The target is a cupin domain-containing protein.

Target sequence: MTMKPTIIRSTKATESFIKDKKVRDILKTKDWPFGLALVKKTTNDIRAGYDKESDVVYYVLKGKSTCTLNGKKYKVKQGDFIVSPKGTVYKNLKGTTLLAISYPVYDREKRVYVE

Starting binder sequence: MSEEERRREFMMLVAMYLAALFEKHGIDEDDPDDLEELRQAFIKMIEIFEKGGPDAADEIRDAVKKLKSS

Predicted complex (target, then binder):
């Protein structure tokens, strides 16, 4: 993996509202190998899904919840990692604020919901 | 150690560093200047990964320790 010389435009983090979460993308550009986002889970009306192309590591900054990885349930709390390689069917219930690091950079259009 | 395992370890270490930065500096997720601080810290961690070869993980672990102890 080779880092390219590039200009990273200074912009406000992009806030998006998705039905079950608030996502603040901190670094999301195709010129970088990794993406960074803050994710806050705000409802339990949540669809399980998987990412076609990206591995994602979540770190629980605050709170606690129950998540599933390929159908298996885990309780998670502040300080825990959730490791979700591409293809992992993932769901996380309300209660956490997460750092999300992706490789390659996460693309919402390549997430597939299975519920 | 495979490249996939090395990458995963890097992702976990960077998350630990950014979390420590959150706590130590009181990062406000709604403050643009604080978010820029996170972005710059993340960019620096990526640069360590890209340059560092076998020492990159140790460099990040040391940065986490230093941040937590200062």

All structures and binding changes here come from computational prediction, not measurement.

## Variant 1: R7K, A15D

Think of R7K with A15D as a predicted downgrade to binding. In the binder's first helix, Lys7 keeps the arginine's contact with target Tyr103 but loses Phe34. Asp15 adds target Ile101 to Tyr59, yet places a charge among nonpolar side chains, where shedding water is probably costly. The starting design remains the current lead.

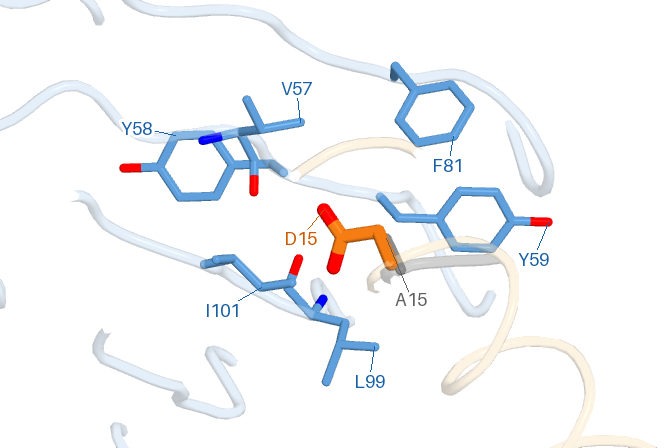
A15D near target Tyr59 and Ile101, with the old side chain gray, the new one orange and target residues blue. These views use one predicted model apiece and draw its polar contacts as dashes; the description keeps to bonds found in a majority of the models.

## Variant 2: M12S, F49M, E50K

M12S, F49M and E50K on the target: probable impairment. Binder Ser12 still meets target Phe81, and Met49, in the second helix, still meets Phe34. Lys50 only grazes the target, as glutamate did. Smaller or nonaromatic side chains may cover these rings less well.

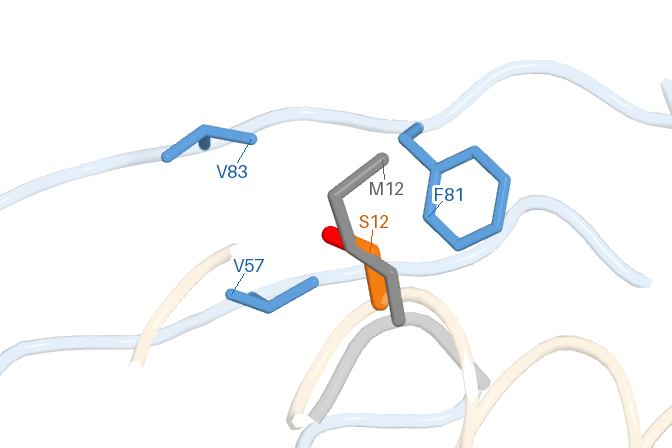
M12S beside target Val57, Phe81 and Val83.

## Variant 3: R7Y, F42S

The R7Y/F42S variant shows sharply reduced predicted binding. Binder Phe42, in the second helix, rests against target Leu27, Phe34, Gly35, Leu36 and Ile101. Serine merely brushes the leucines, probably leaving this hydrophobic patch unfilled. Binder Tyr7 also loses target Phe34.

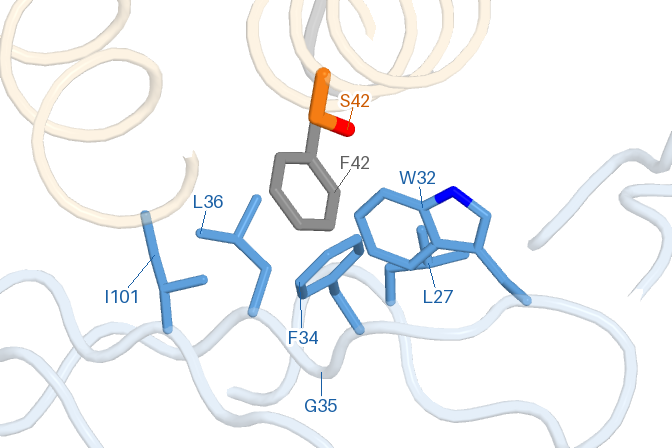
F42S among target Leu27, Phe34, Leu36 and Ile101.

## Variant 4: L18G, F42Y

Here L18G and F42Y are examined. Predicted binding is greatly diminished. Binder Tyr42 keeps much of the original packing and hydrogen-bonds to the backbone of target Phe34, while Gly18 gives up target Leu36. Lost packing, glycine's weak helix preference or a poorly accommodated hydroxyl could each contribute.

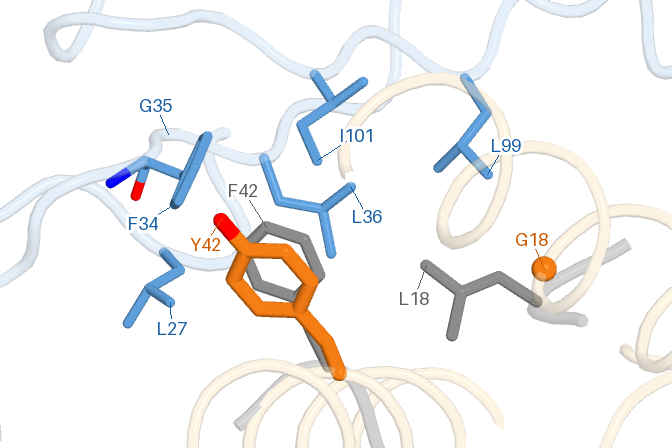
F42Y and L18G near target Phe34, Leu36 and Leu99.

## Variant 5: V14L, A15S

Modelled binding, given V14L and A15S, drops. Binder Leu14 meets target Ile101 as valine did, and Ser15 trades target Tyr59 for Phe81. Extra bulk at 14 or polarity at 15 may be responsible.

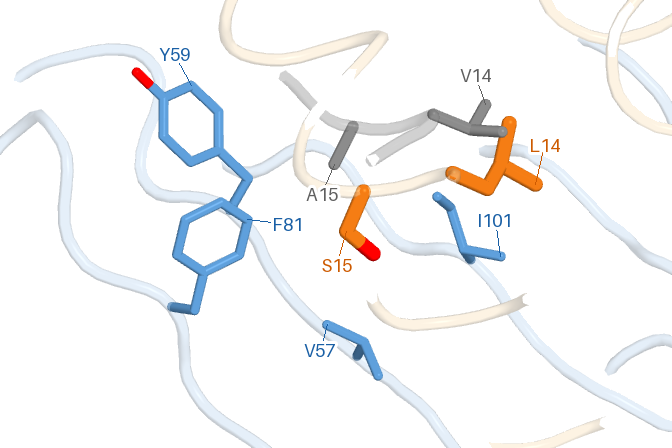
A15S and V14L near target Tyr59, Phe81 and Ile101.

## Variant 6: F10Y

F10Y is predicted to be unfavorable for binding. Binder Phe10 lies against target Phe34, whereas tyrosine finds no lasting contact. The added hydroxyl apparently disturbs this aromatic pairing.

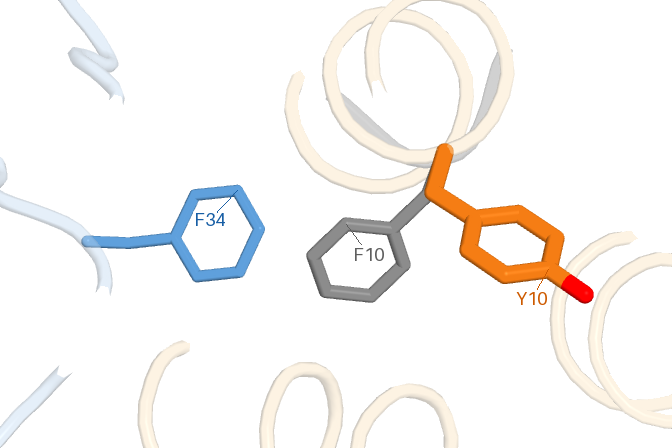
F10Y beside target Phe34.

## Variant 7: L35M

Think of L35M as an expected downgrade to binding. Leu35, in the binder's second helix, packs against target Arg24, while methionine only skims Ile26. The branched leucine may fit better than a flexible chain.

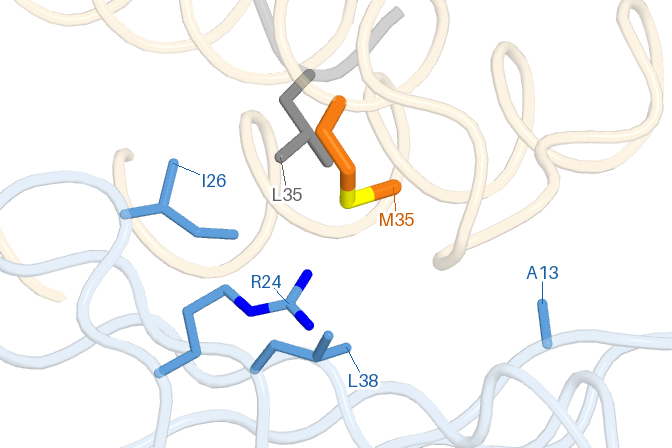
L35M near target Arg24 and Ile26.

## Variant 8: F49L, E50S

F49L and E50S on the target: probable impairment. Binder Leu49 loses target Phe34, as does the unchanged Phe10, and Ser50 hardly reaches the target. Together with the earlier methionine, this suggests that position 49 prefers a ring.

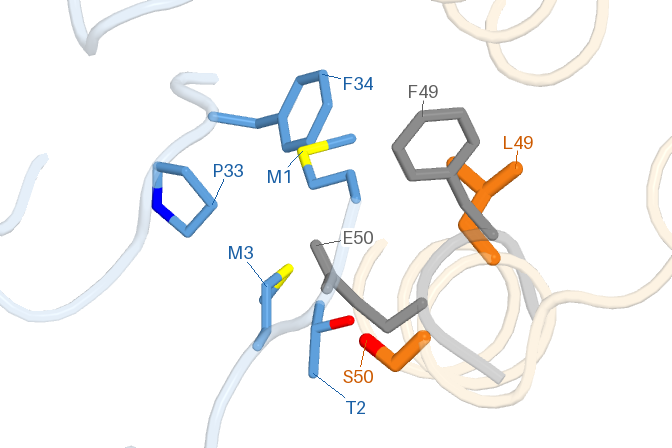
E50S and F49L near target Met3, Pro33 and Phe34.

## Variant 9: E4D

The E4D variant shows essentially unchanged predicted binding. Binder Glu4 sits near the like charge of target Asp55, and the shorter aspartate makes no stable contact. Any repulsion seems to matter little, and the swap is not kept.

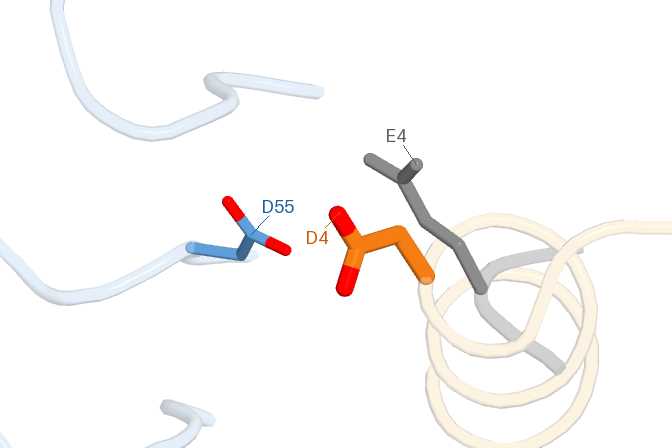
E4D near target Asp55.

## Variant 10: A19Q, L38K, E50D

Here A19Q, L38K and E50D are examined. Computed binding is severely diminished. Binder Gln19 adds target Phe81 to Tyr59, Lys38 loses the leucine's faint contact with target Ile26 and Leu36, and Asp50 stays peripheral. Crowding at 19 or charge beside a nonpolar patch may explain the loss.

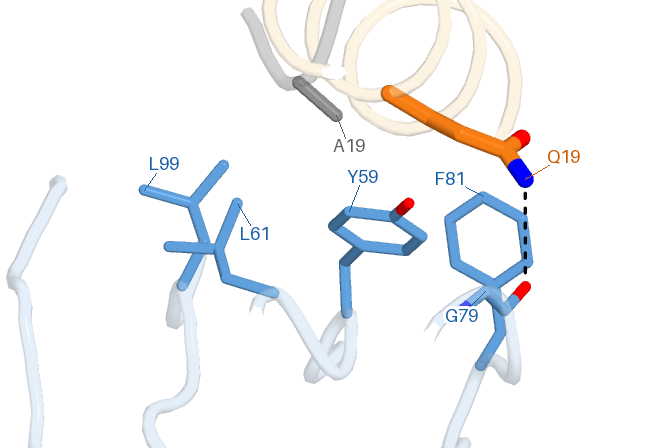
A19Q near target Tyr59, Leu61 and Phe81.

## Variant 11: R39K, I46L

Predicted binding, given R39K and I46L, stays about level. In the binder's second helix, Lys39 shifts from target Ile26 to Leu27, and Leu46 releases Pro33 but keeps Trp32 and Phe34. Both swaps preserve side-chain character, which may explain the tolerance. The current lead stands.

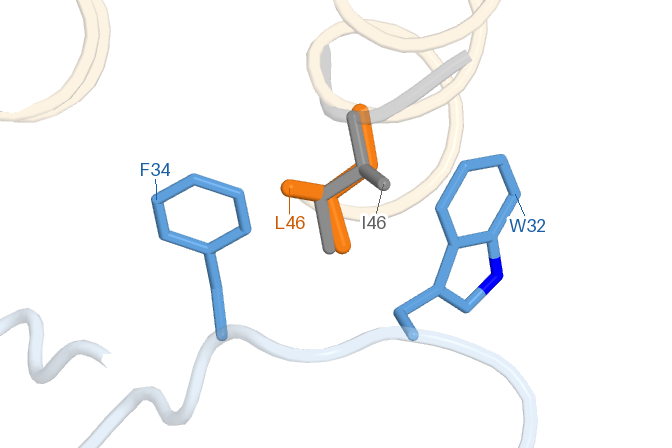
I46L beside target Trp32 and Phe34, with the old binder laid onto the new pose.

## Variant 12: A15L, I46L

A15L with I46L is predicted to be favorable for binding. Where binder Ala15 reached only target Tyr59, leucine also engages Val57, Phe81, Leu99 and Ile101. Leu46 behaves as in the previous variant, so filling this hydrophobic pocket is the likelier cause, though A15L is not tested alone. This variant becomes the current lead.

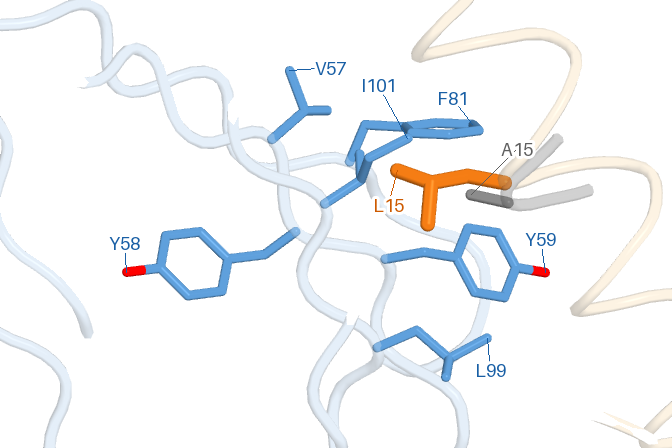
A15L among target Val57, Tyr59, Phe81, Leu99 and Ile101.

## Variant 13: A19L, E29L, E50Q

Think of A19L, E29L and E50Q as a major predicted downgrade to binding. No reliable bound arrangement emerges, so the new contacts are unknown. In the current lead, binder loop residue Glu29 forms salt bridges with target Lys40 and Lys62, which leucine cannot do. Binder Ala19 meets target Tyr59, and Glu50 meets Thr2 and Met3, so those swaps may also contribute.

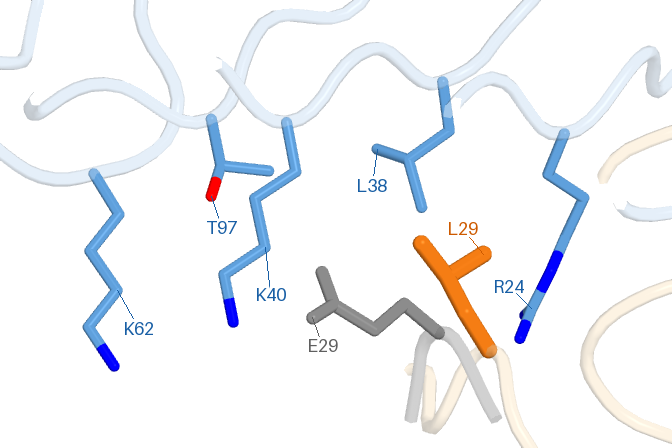
E29L near target Arg24, Lys40 and Lys62.

## Variant 14: R8L, A19V, E29N

R8L, A19V and E29N on the target: probable severe impairment. Binder Asn29 keeps a backbone hydrogen bond to target Arg24 but loses the salt bridges, a plausible cause. Binder Val19 adds target Leu61, and Leu8 grazes Val57 and Val83 where arginine had no firm contact. Every enlargement of Ala19 has accompanied a large loss, always alongside other swaps.

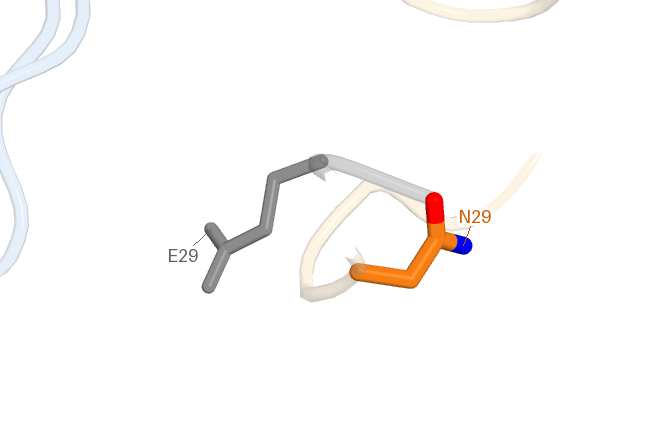
E29N, with the old binder laid onto the new pose and no target residue close enough to draw.

## Variant 15: F49Y, E50A, G52N

The F49Y/E50A/G52N variant shows improved predicted binding. Binder Tyr49 keeps a ring against target Phe34, Ala50 gives up target Thr2 and Met3, and position 52 stays clear of the target. The contacts do not explain the gain. All three swaps enter the current lead.

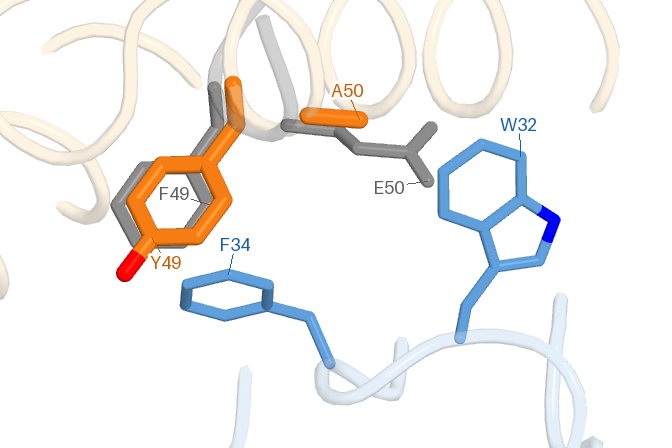
E50A and F49Y near target Trp32 and Phe34, with the old binder laid onto the new pose.

## Variant 16: E4D, R39D, E47Q

Here E4D, R39D and E47Q are examined. Predicted binding is diminished. Binder Asp39 loses target Ile26, Gln47 loses Trp32, and the loop's Glu29 and Asp30 release target Arg24. Since E4D alone was neutral earlier, the other swaps are likelier causes. Aspartate may be too short to replace arginine or lysine.

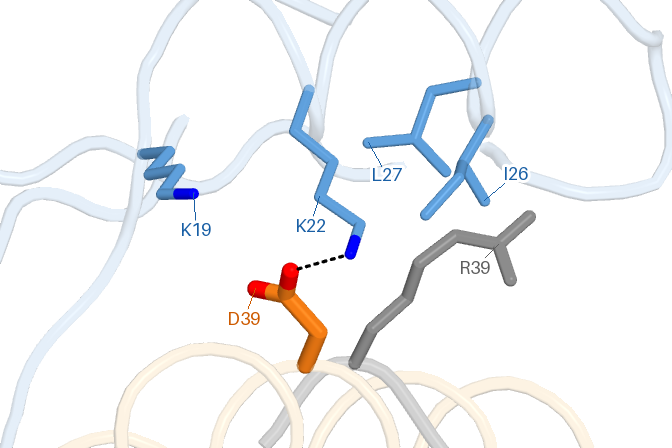
R39D near target Lys19, Lys22, Ile26 and Leu27.

## Variant 17: L15Q, E29P, R39M

Modelled binding, given L15Q, E29P and R39M, drops steeply. Binder Gln15 hydrogen-bonds to the backbone of target Val57 and Leu99, but brings a polar amide into the hydrophobic pocket. Binder Pro29 loses the salt bridges and the bond to target Arg24, while Met39 retains Ile26. The first two swaps seem the likelier causes.

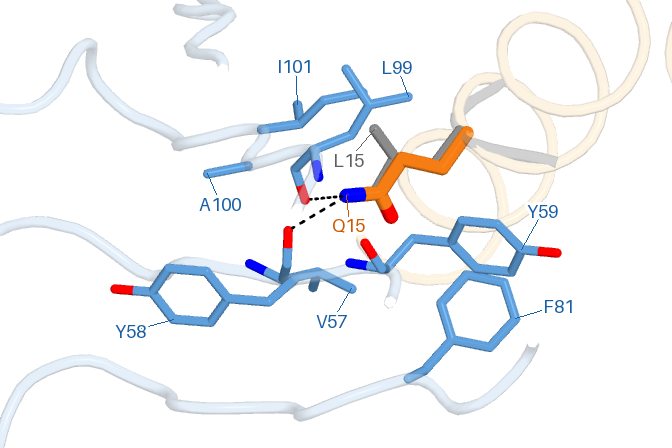
L15Q among target Val57, Tyr59, Phe81 and Leu99, with the old binder laid onto the new pose.

## Variant 18: L15I, I43A, A50I

The combination of L15I, I43A and A50I is predicted to be strongly unfavorable for binding. Binder Ile15 keeps the pocket contacts and adds target Ala100, Ala43 loses Leu27, and Ile50 reaches Met3. Binder Glu29 also loses its salt bridge to target Lys40. Isoleucine's branching near the backbone may fit poorly at 15, or the lost contacts may dominate.

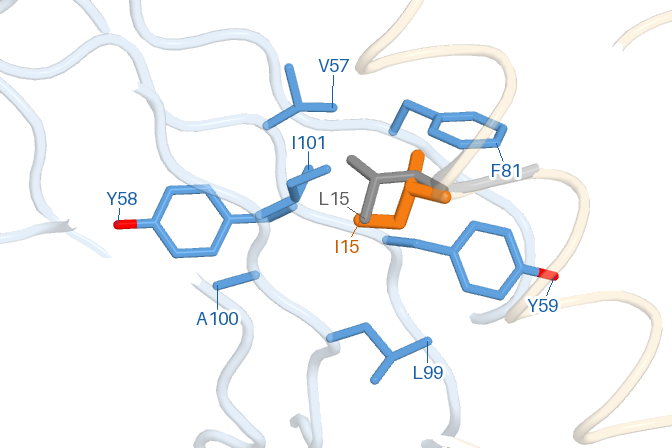
L15I among target Val57, Tyr59, Ala100 and Ile101, with the old binder laid onto the new pose.

## Variant 19: V14A

Think of V14A as a predicted upgrade to binding. Binder Val14 packs against target Ile101, which alanine scarcely touches, so added contact cannot explain the gain. Alanine favors helices and may relieve crowding beside Leu15, consistent with the earlier loss involving the larger Leu14. This variant becomes the current lead.

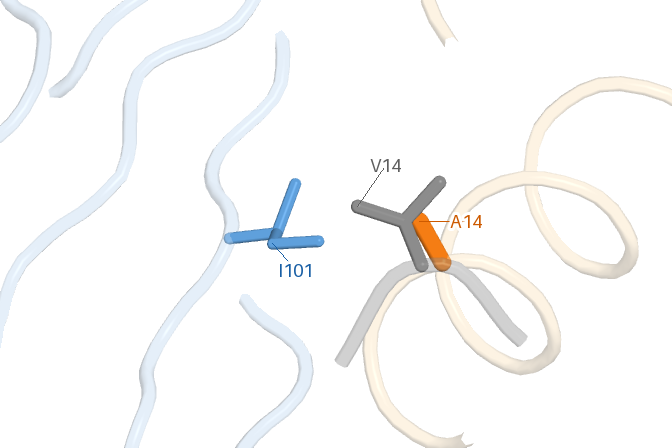
V14A beside target Ile101.

## What the target wants

The best design carries V14A, A15L, I46L, F49Y, E50A and G52N. Its interface is confidently modelled, and its predicted binding is far better than the starting design's.

Final sequence: MSEEERRREFMMLALMYLAALFEKHGIDEDDPDDLEELRQAFIKMLEIYAKNGPDAADEIRDAVKKLKSS

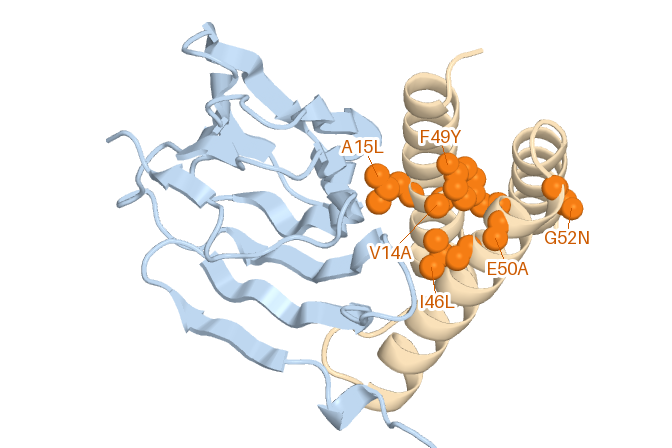
The final complex, with the target pale blue, the binder pale orange and side chains that differ from the start as orange spheres.

The predictions favor hydrophobic coverage of the target's strands. Binder Leu15 fills the pocket around target Val57, Tyr59, Phe81, Leu99 and Ile101, while Phe42 covers Leu27, Phe34, Leu36 and Ile101. Target Phe34 is best met by phenylalanine at binder position 10 and a ring at 49, with Met11 and Leu46 alongside. Alanine is favored at 14 and apparently at 19.

Around this core, the predictions favor binder Glu29 and Asp30 facing target Lys40, Lys62 and Arg24, leucine at 18 and 35, and a long side chain at 39. They argue against polar residues at 15, shrinking Phe42, adding a hydroxyl to Phe10, enlarging Ala19 and removing the charge at 29, although most of these cautions rest on combined swaps.